# Mutating an antibody Fv against a C2 domain-containing protein

The target is a eukaryotic C2 domain-containing protein.

Target sequence: MTRGKLEVHIVEGKDIKDTDVIGKGDPYVELWLDNDSSKHKTDTRSGTATPVWDKFFHYFVNDNKVLNLRVLDEDVGADEEIGVAKISLDQVYKNEYIDQWVSLPDAKVSGTCNGQVRVILEFWPTS

Starting Fv, numbered sequentially along each chain: VH: QVQLVQSGAEVKKPGASVKVSCKAFGYDFTIFNIHWVRQAPGQGLEWVGWINPYSGNTNYAQKFQGRVTMTRDTSISTAYMELSRLRSDDTAVYYCARSGIRSKAFSIWGQGTMVTVSS VL: DIQMTQSPSSVSASVGDRVTIACRASESIDDYLNWYQQRPGKAPQLLIYAASFLYSGVPSRFSGSGSGTDFTLTINSLQPEDFATYYCQQSYSYPFTFGGGTKLEIK

Predicted complex (target, then binder):
Amino acid sequence: MTRGKLEVHIVEGKDIKDTDVIGKGDPYVELWLDNDSSKHKTDTRSGTATPVWDKFFHYFVNDNKVLNLRVLDEDVGADEEIGVAKISLDQVYKNEYIDQWVSLPDAKVSGTCNGQVRVILEFWPTS
Amino acid sequence: QVQLVQSGAEVKKPGASVKVSCKAFGYDFTIFNIHWVRQAPGQGLEWVGWINPYSGNTNYAQKFQGRVTMTRDTSISTAYMELSRLRSDDTAVYYCARSGIRSKAFSIWGQGTMVTVSS
Amino acid sequence: DIQMTQSPSSVSASVGDRVTIACRASESIDDYLNWYQQRPGKAPQLLIYAASFLYSGVPSRFSGSGSGTDFTLTINSLQPEDFATYYCQQSYSYPFTFGGGTKLEIK
Repeated sequence: MTRGKLEVHIVEGKDIKDTDVIGKGDPYVELWLDNDSSKHKTDTRSGTATPVWDKFFHYFVNDNKVLNLRVLDEDVGADEEIGVAKISLDQVYKNEYIDQWVSLPDAKVSGTCNGQVRVILEFWPTS
Repeated sequence: QVQLVQSGAEVKKPGASVKVSCKAFGYDFTIFNIHWVRQAPGQGLEWVGWINPYSGNTNYAQKFQGRVTMTRDTSISTAYMELSRLRSDDTAVYYCARSGIRSKAFSIWGQGTMVTVSS
Repeated sequence: DIQMTQSPSSVSASVGDRVTIACRASESIDDYLNWYQQRPGKAPQLLIYAASFLYSGVPSRFSGSGSGTDFTLTINSLQPEDFATYYCQQSYSYPFTFGGGTKLEIK
């Protein structure tokens, strides 16, 4: 049983896909564990394909398997999904630390990457 | 198993130097900082400083600045602490310990190295 | 430098007792407070990190609480292996500093 504190740092993005909506892209990040309905989110970073969010979150994990990371483009009307990364927690449970760029696959066009997000994870085990 | 294994006890005269080693097992040595903490006989714990094994960057407590040097050899997963111009009040057990990057508690400790400074 | 004041400096107790140890920081350290147990002749071992999180493998009779400047370590139903010295430590800012220790002895 894997229990403890998972520290999550959403650092920055690069090559974040620009939407074809009038106005510049305004990317922000949502994150949640497994299939949980409760989500955290960063602030929006206006008009950039290289956003710096520099936002910290923590979770208490109890055998959780995946951290989900969705990047959205804030827009007038409905926000548009840029992509979703699923990060297996197996490595951070073993190594206690990960600093990696994760790709945002396009939901519609197979093999297309809509950008990357740099994520730092640190795991501290608890009884 | 994650562990830190330190070099053996040292006896030194005042004015000499000592170099204590700390070898890491069971994890990627370059990820986490190595701290040094000492404990004089019958006394509490005193932080000496840390080294980042990836970059080689160090941070020393002001008390030790100018007398302590922390280094590492990543090819053998080993950190070192050298203390110069030894005095009798440097007699202590010297521990190495691993901290996390954001959470900086000391989760893994070496067994300690007794350094005795006597004339 | 942040001064860590620990009280009491020693406590005498019996197996089965409840013991509380206090730690006070000279300025706010949020929840960057850690607790260690040191048995005679041994290296310290981490008990609690981030003020209240019980490190893996530590028995549930240990607990920590507090934030800011005032923190406590509580041992419920004291066991023979709990007779040791306990240290608090702030990890808020360098230099990291420890409390003076609390020696827990058999009554």

All structures and binding outcomes here are computed predictions, and none has been measured in an experiment.

## Round 1: VH R102M

VH R102, in CDR-H3, rests against target F56 and hydrogen bonds through its backbone to target E122. With methionine in its place, the modelled interaction gets stronger, and this variant becomes the working design.

Methionine keeps both contacts and also lies against target E7, I120, L121 and E122. A flexible, uncharged side chain probably settles onto these strands more easily than arginine does.

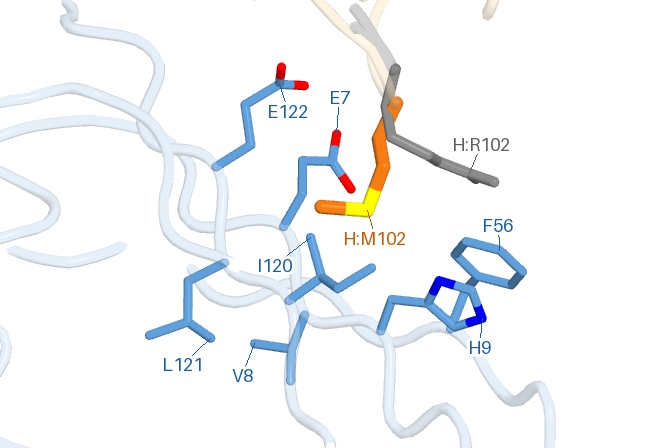
VH R102M, with the old side chain in gray, the new one in orange, and target E7, V8, H9, F56, I120, L121 and E122 in blue. Each close-up shows one of several predicted models, with close polar atoms joined by dashes; the description keeps to bonds found in a majority of the models.

## Round 2: VH D28I and VH S103R

VH D28 has no lasting contact with the target, while VH S103 hydrogen bonds to target E7 and E122 and touches W124. Together the mutations strengthen the modelled interaction, and both are kept.

VH I28 and I31 now reach target N95. VH R103 forms a salt bridge with target E7, which may outweigh its closeness to the positive target K5. Either mutation could account for the gain.

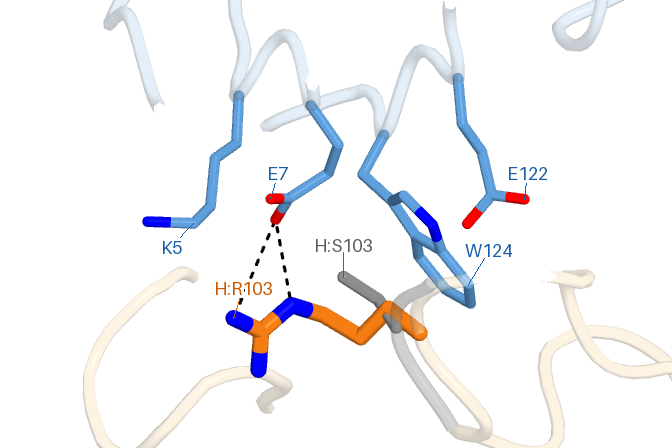
VH S103R with target K5, E7, E122 and W124.

## Round 3: VH R103S and VL F96P

VH R103, the partner of target E7, returns to serine, and proline replaces VL F96, which has no regular target contact. The modelled interaction gets weaker, so the working design stays as it is.

Serine offers E7 a hydrogen bond in place of the salt bridge. That is a plausible cause, though proline could also disturb CDR-L3.

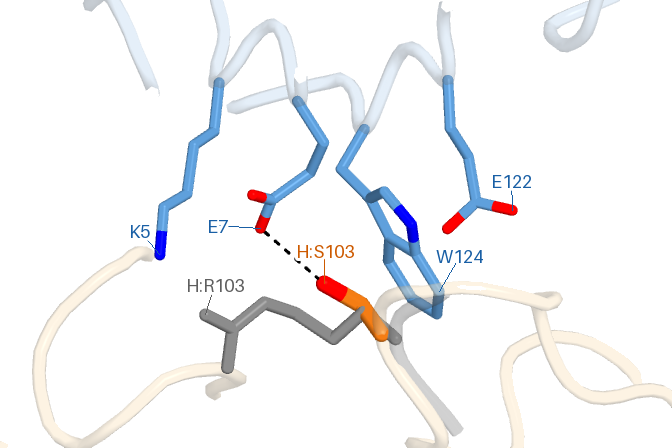
VH R103S with target K5, E7, E122 and W124.

## Round 4: VL L54Y

VL L54, in CDR-L2, makes backbone hydrogen bonds to target T126 and S127 and leans on S127. Tyrosine weakens the modelled interaction and is dropped.

It makes the same contacts as leucine, so they do not explain the loss.

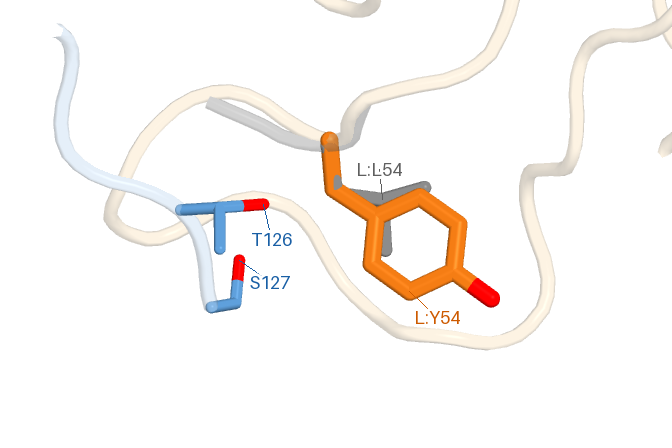
VL L54Y with target T126 and S127.

## Round 5: VH S107W

The small VH S107 of CDR-H3 sits against target W124. When it becomes tryptophan, the modelled interaction gets much weaker, and serine stays.

The Fv can no longer be placed reliably on the target. Several binder residues already surround W124, so there is probably no room for another large ring.

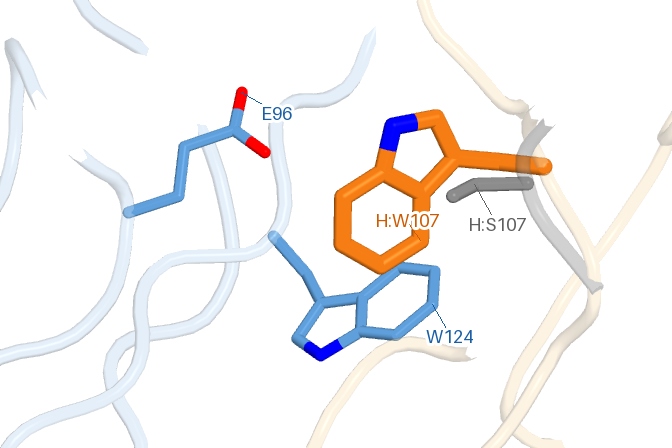
VH S107W, laid onto the earlier design's pose, with target E96 and W124.

## Round 6: VH M102K and VL Y49W

VH M102 covers the patch around target F56. The framework residue VL Y49 touches target K5, W124 and P125, and hydrogen bonds to T126 and the backbones of W124 and P125. The result is a much weaker modelled interaction, and neither mutation is kept.

The predicted arrangement is too uncertain to show contacts. Lysine puts a charge back where methionine seems to fit, and tryptophan adds bulk while removing the tyrosine hydroxyl. Either could be responsible.

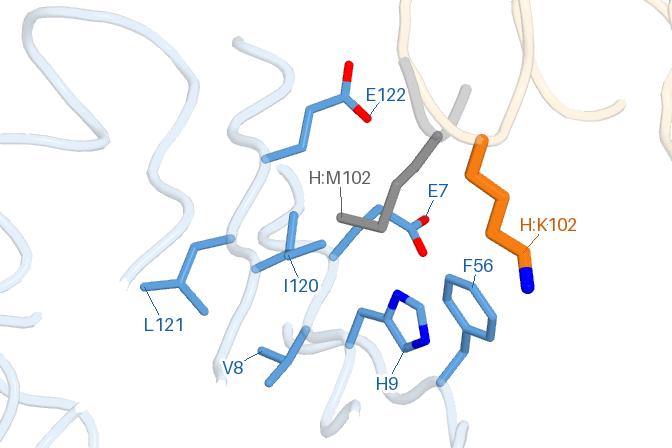
VH M102K with target E7, V8, H9, F56, I120, L121 and E122.

## Round 7: VH R98Y and VL Y49F

VH R98 forms a salt bridge with target E96, and VL Y49 hydrogen bonds to the target's C-terminal stretch. Changing both leaves the modelled interaction weaker, so the pair is set aside.

VH Y98 only grazes E96. VL F49 lies against target K5, W124 and T126, but without a hydroxyl it loses the hydrogen bonds. Both polar losses may matter, and their shares cannot be separated.

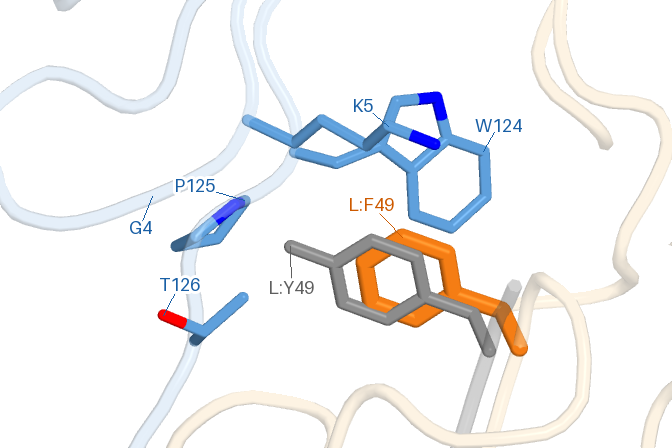
VL Y49F with target G4, K5, W124, P125 and T126.

## Round 8: VH I101P

VH I101 rests its side chain on target Y97 and hydrogen bonds through its backbone to target E122. Proline makes the modelled interaction much weaker and is rejected.

The Y97 contact survives, but the E122 bond disappears, as does the bond from VL Y49 to target P125. Proline has no backbone NH to donate and restricts the loop's shape, which probably explains the cost.

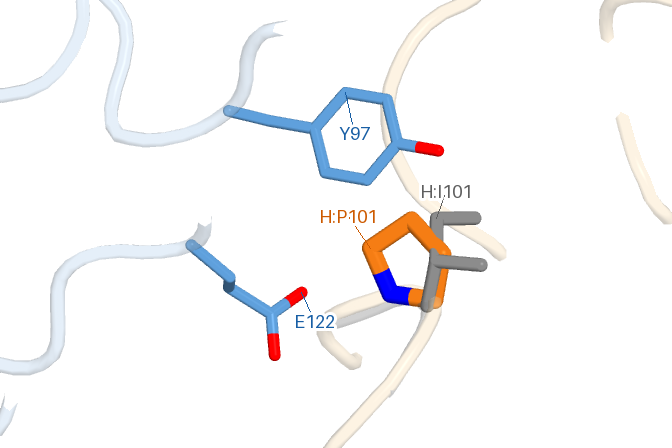
VH I101P with target Y97 and E122.

## Round 9: VL F53H

In the working design, VL F53 lies against target K5 and F60. With histidine, the modelled interaction weakens sharply, so phenylalanine remains.

Histidine finds no stable partner, and the Fv shifts, losing contacts that include VL A50 with target K5. The smaller, more polar ring seems a poor match for a surface made of a phenyl ring and lysine's hydrocarbon stem.

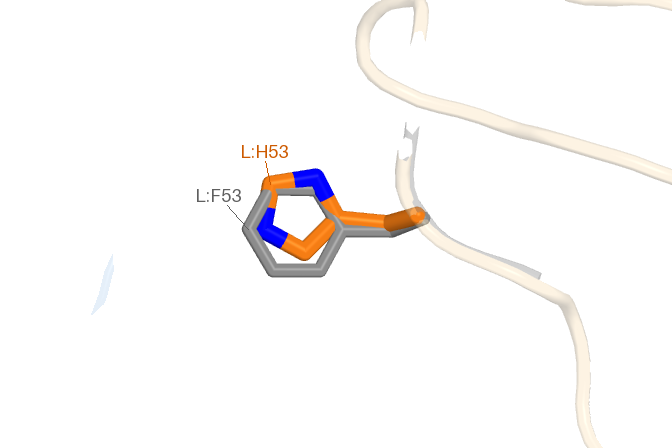
VL F53H, with the old binder laid onto the new pose and no target residue close enough to draw.

## Round 10: VH R103N and VH S107V

VH R103 pairs with target E7 and bonds to E122, and both it and VH S107 touch target W124. The modelled interaction gets much weaker, and the working design is unchanged.

VH N103 has no lasting contact, while VH V107 still meets W124. The Fv moves, bringing VH Y27 and I28 onto target Y97. Losing the arginine's contacts may unseat CDR-H3, though the branched valine could contribute.

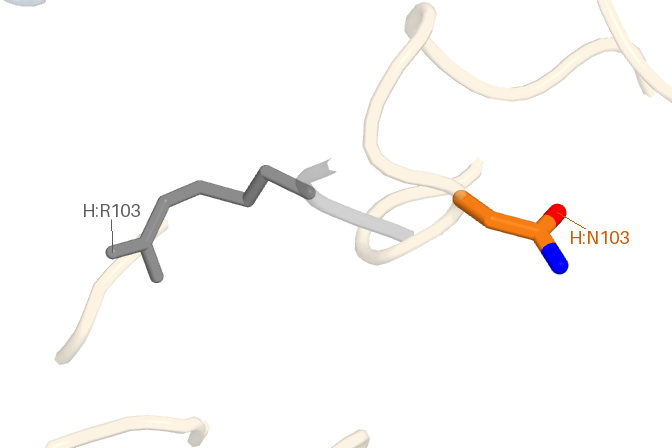
VH R103N, with the old binder laid onto the new pose and no target residue near enough to show.

## Round 11: VH I31L and VL L54A

VH I31, in CDR-H1, touches target N95 and Y97. VL L54 leans on target S127 and bonds to T126 and S127 through its backbone. This pair gives a stronger modelled interaction and joins the working design.

VH L31 keeps only Y97, and VH I28 also leaves N95. VL A54 retains the backbone bonds but gives up the packing. These losses do not explain the gain, although they suggest that VL 54 can manage without a large side chain.

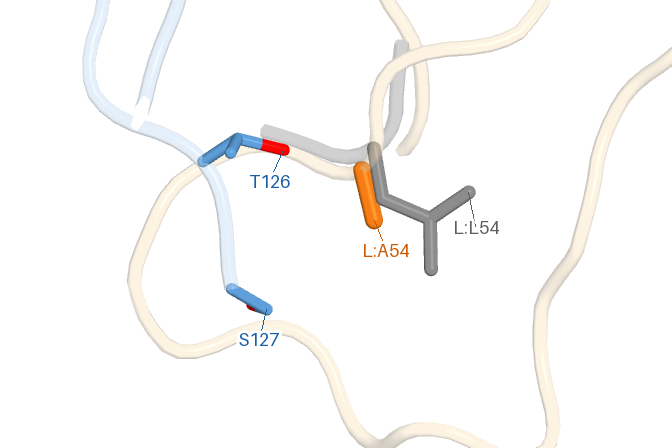
VL L54A with target T126 and S127.

## Round 12: VH L31F

Phenylalanine replaces VH L31, whose partner is target Y97. The modelled interaction stays about the same, and leucine is retained.

VH F31 touches both target N95 and Y97, VH I28 regains N95, and VH M102 reaches target H9. Added contacts evidently need not raise predicted affinity, and this position appears to tolerate different hydrophobic shapes.

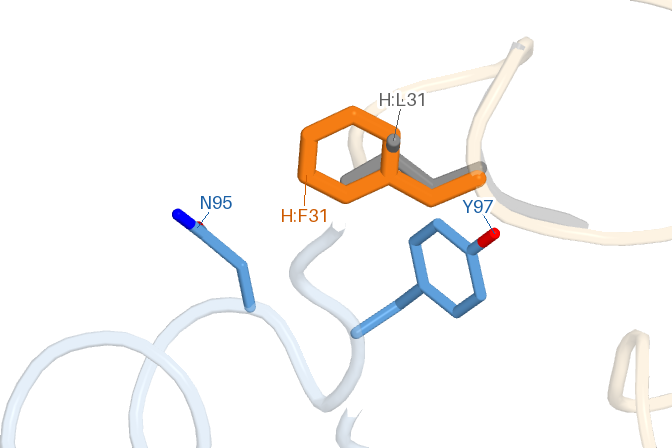
VH L31F with target N95 and Y97.

## Round 13: VH S107T and VL A50V

Two small residues become branched: VH S107, beside target W124, and VL A50, beside target K5. The modelled interaction comes out much weaker, and neither mutation carries forward.

Threonine still touches W124, but valine loses K5, and VL Y49 no longer rests against target P125. Crowding at either site is a reasonable guess.

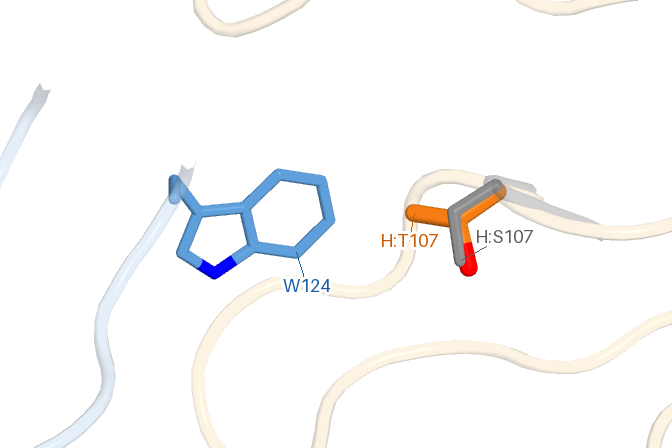
VH S107T with target W124.

## Round 14: VH R103K and VL Y55H

VH R103 supplies the salt bridge to target E7. VL Y55 lies against target W124 and P125, with a backbone bond to S127. Replacing them greatly weakens the modelled interaction, so both residues stay.

No dependable pose emerges. Lysine keeps the charge but lacks arginine's flat, hydrogen-bonding head, and histidine offers less ring surface than tyrosine. Either might loosen the fit around W124.

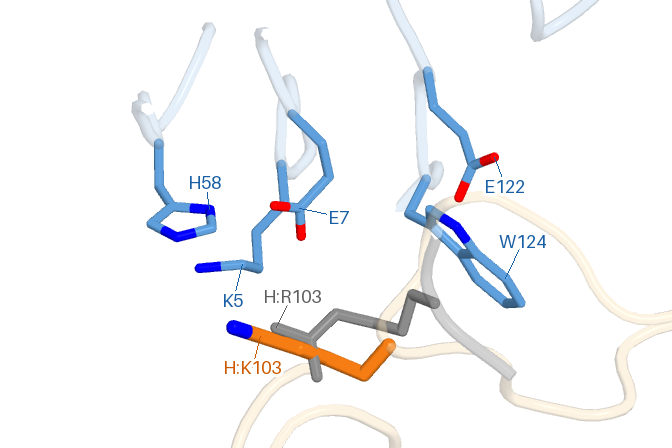
VH R103K, laid onto the earlier design's pose, with target K5, E7, H58, E122 and W124.

## Round 15: VH G100F and VH M102R

VH G100 just brushes target E122 and W124, while VH M102 lies on target E7, F56 and E122. The modelled interaction gets much weaker, and both mutations are discarded.

The complex is too uncertain to interpret in detail. Arginine already trails methionine in round 1, and phenylalanine may add a clash or prevent a backbone shape that glycine allows.

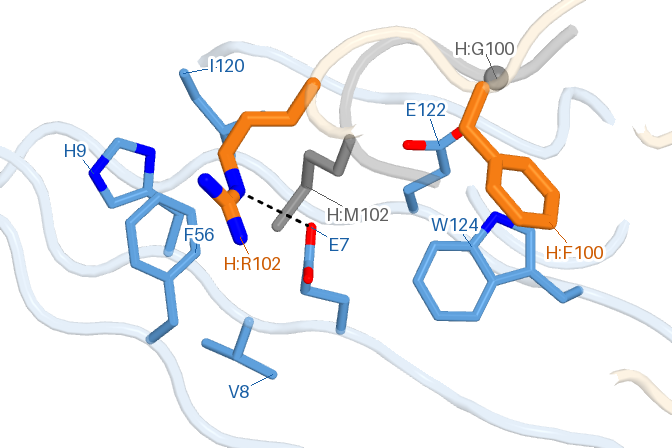
VH M102R and VH G100F with target E7, V8, H9, F56, I120, E122 and W124.

## The best design in the series

The working design from round 11 ranks highest. It carries VH D28I, I31L, R102M and S103R along with VL L54A, and its modelled interaction is much stronger than that of the starting Fv, with a confidently predicted interface.

Final sequence: VH: QVQLVQSGAEVKKPGASVKVSCKAFGYIFTLFNIHWVRQAPGQGLEWVGWINPYSGNTNYAQKFQGRVTMTRDTSISTAYMELSRLRSDDTAVYYCARSGIMRKAFSIWGQGTMVTVSS VL: DIQMTQSPSSVSASVGDRVTIACRASESIDDYLNWYQQRPGKAPQLLIYAASFAYSGVPSRFSGSGSGTDFTLTINSLQPEDFATYYCQQSYSYPFTFGGGTKLEIK

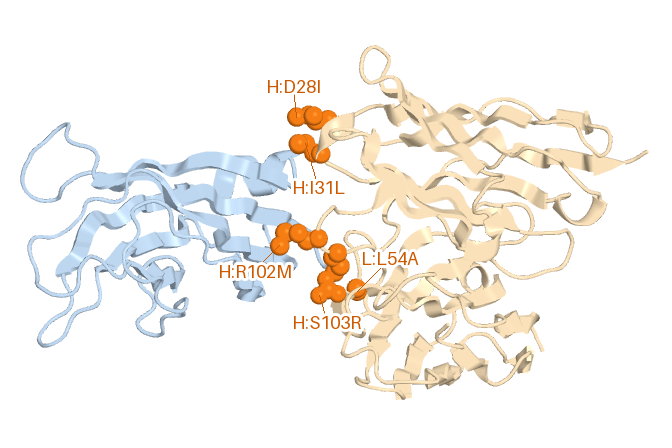
The whole final complex, with the target in pale blue, the binder in pale orange, and side chains that differ from the start as orange spheres.

## What this target wants from a binder

The predictions favor a CDR-H3 whose backbone at VH 101 to 103 hydrogen bonds to target E122. The preferred side chains are isoleucine at VH 101 against target Y97, uncharged methionine at VH 102 against target F56, and arginine at VH 103 paired with target E7. VH R98 adds a salt bridge to target E96, though support for both arginines comes from paired mutations.

On the light chain, the favored designs set VL Y49 and Y55 against target W124 and P125, with the Y49 hydroxyl available for hydrogen bonds, and VL F53 against target K5 and F60. VL 54 to 58 hold the target's tail largely through their backbone, and alanine suffices at VL 54. Near target Y97, VH 31 accepts leucine or phenylalanine.

The predictions argue most directly against proline at VH 101, tryptophan at VH 107 and histidine at VL 53, and less strongly against tyrosine at VL 54. They also suggest avoiding positive charge at VH 102 and keeping VH G100, VH S107 and VL A50 small.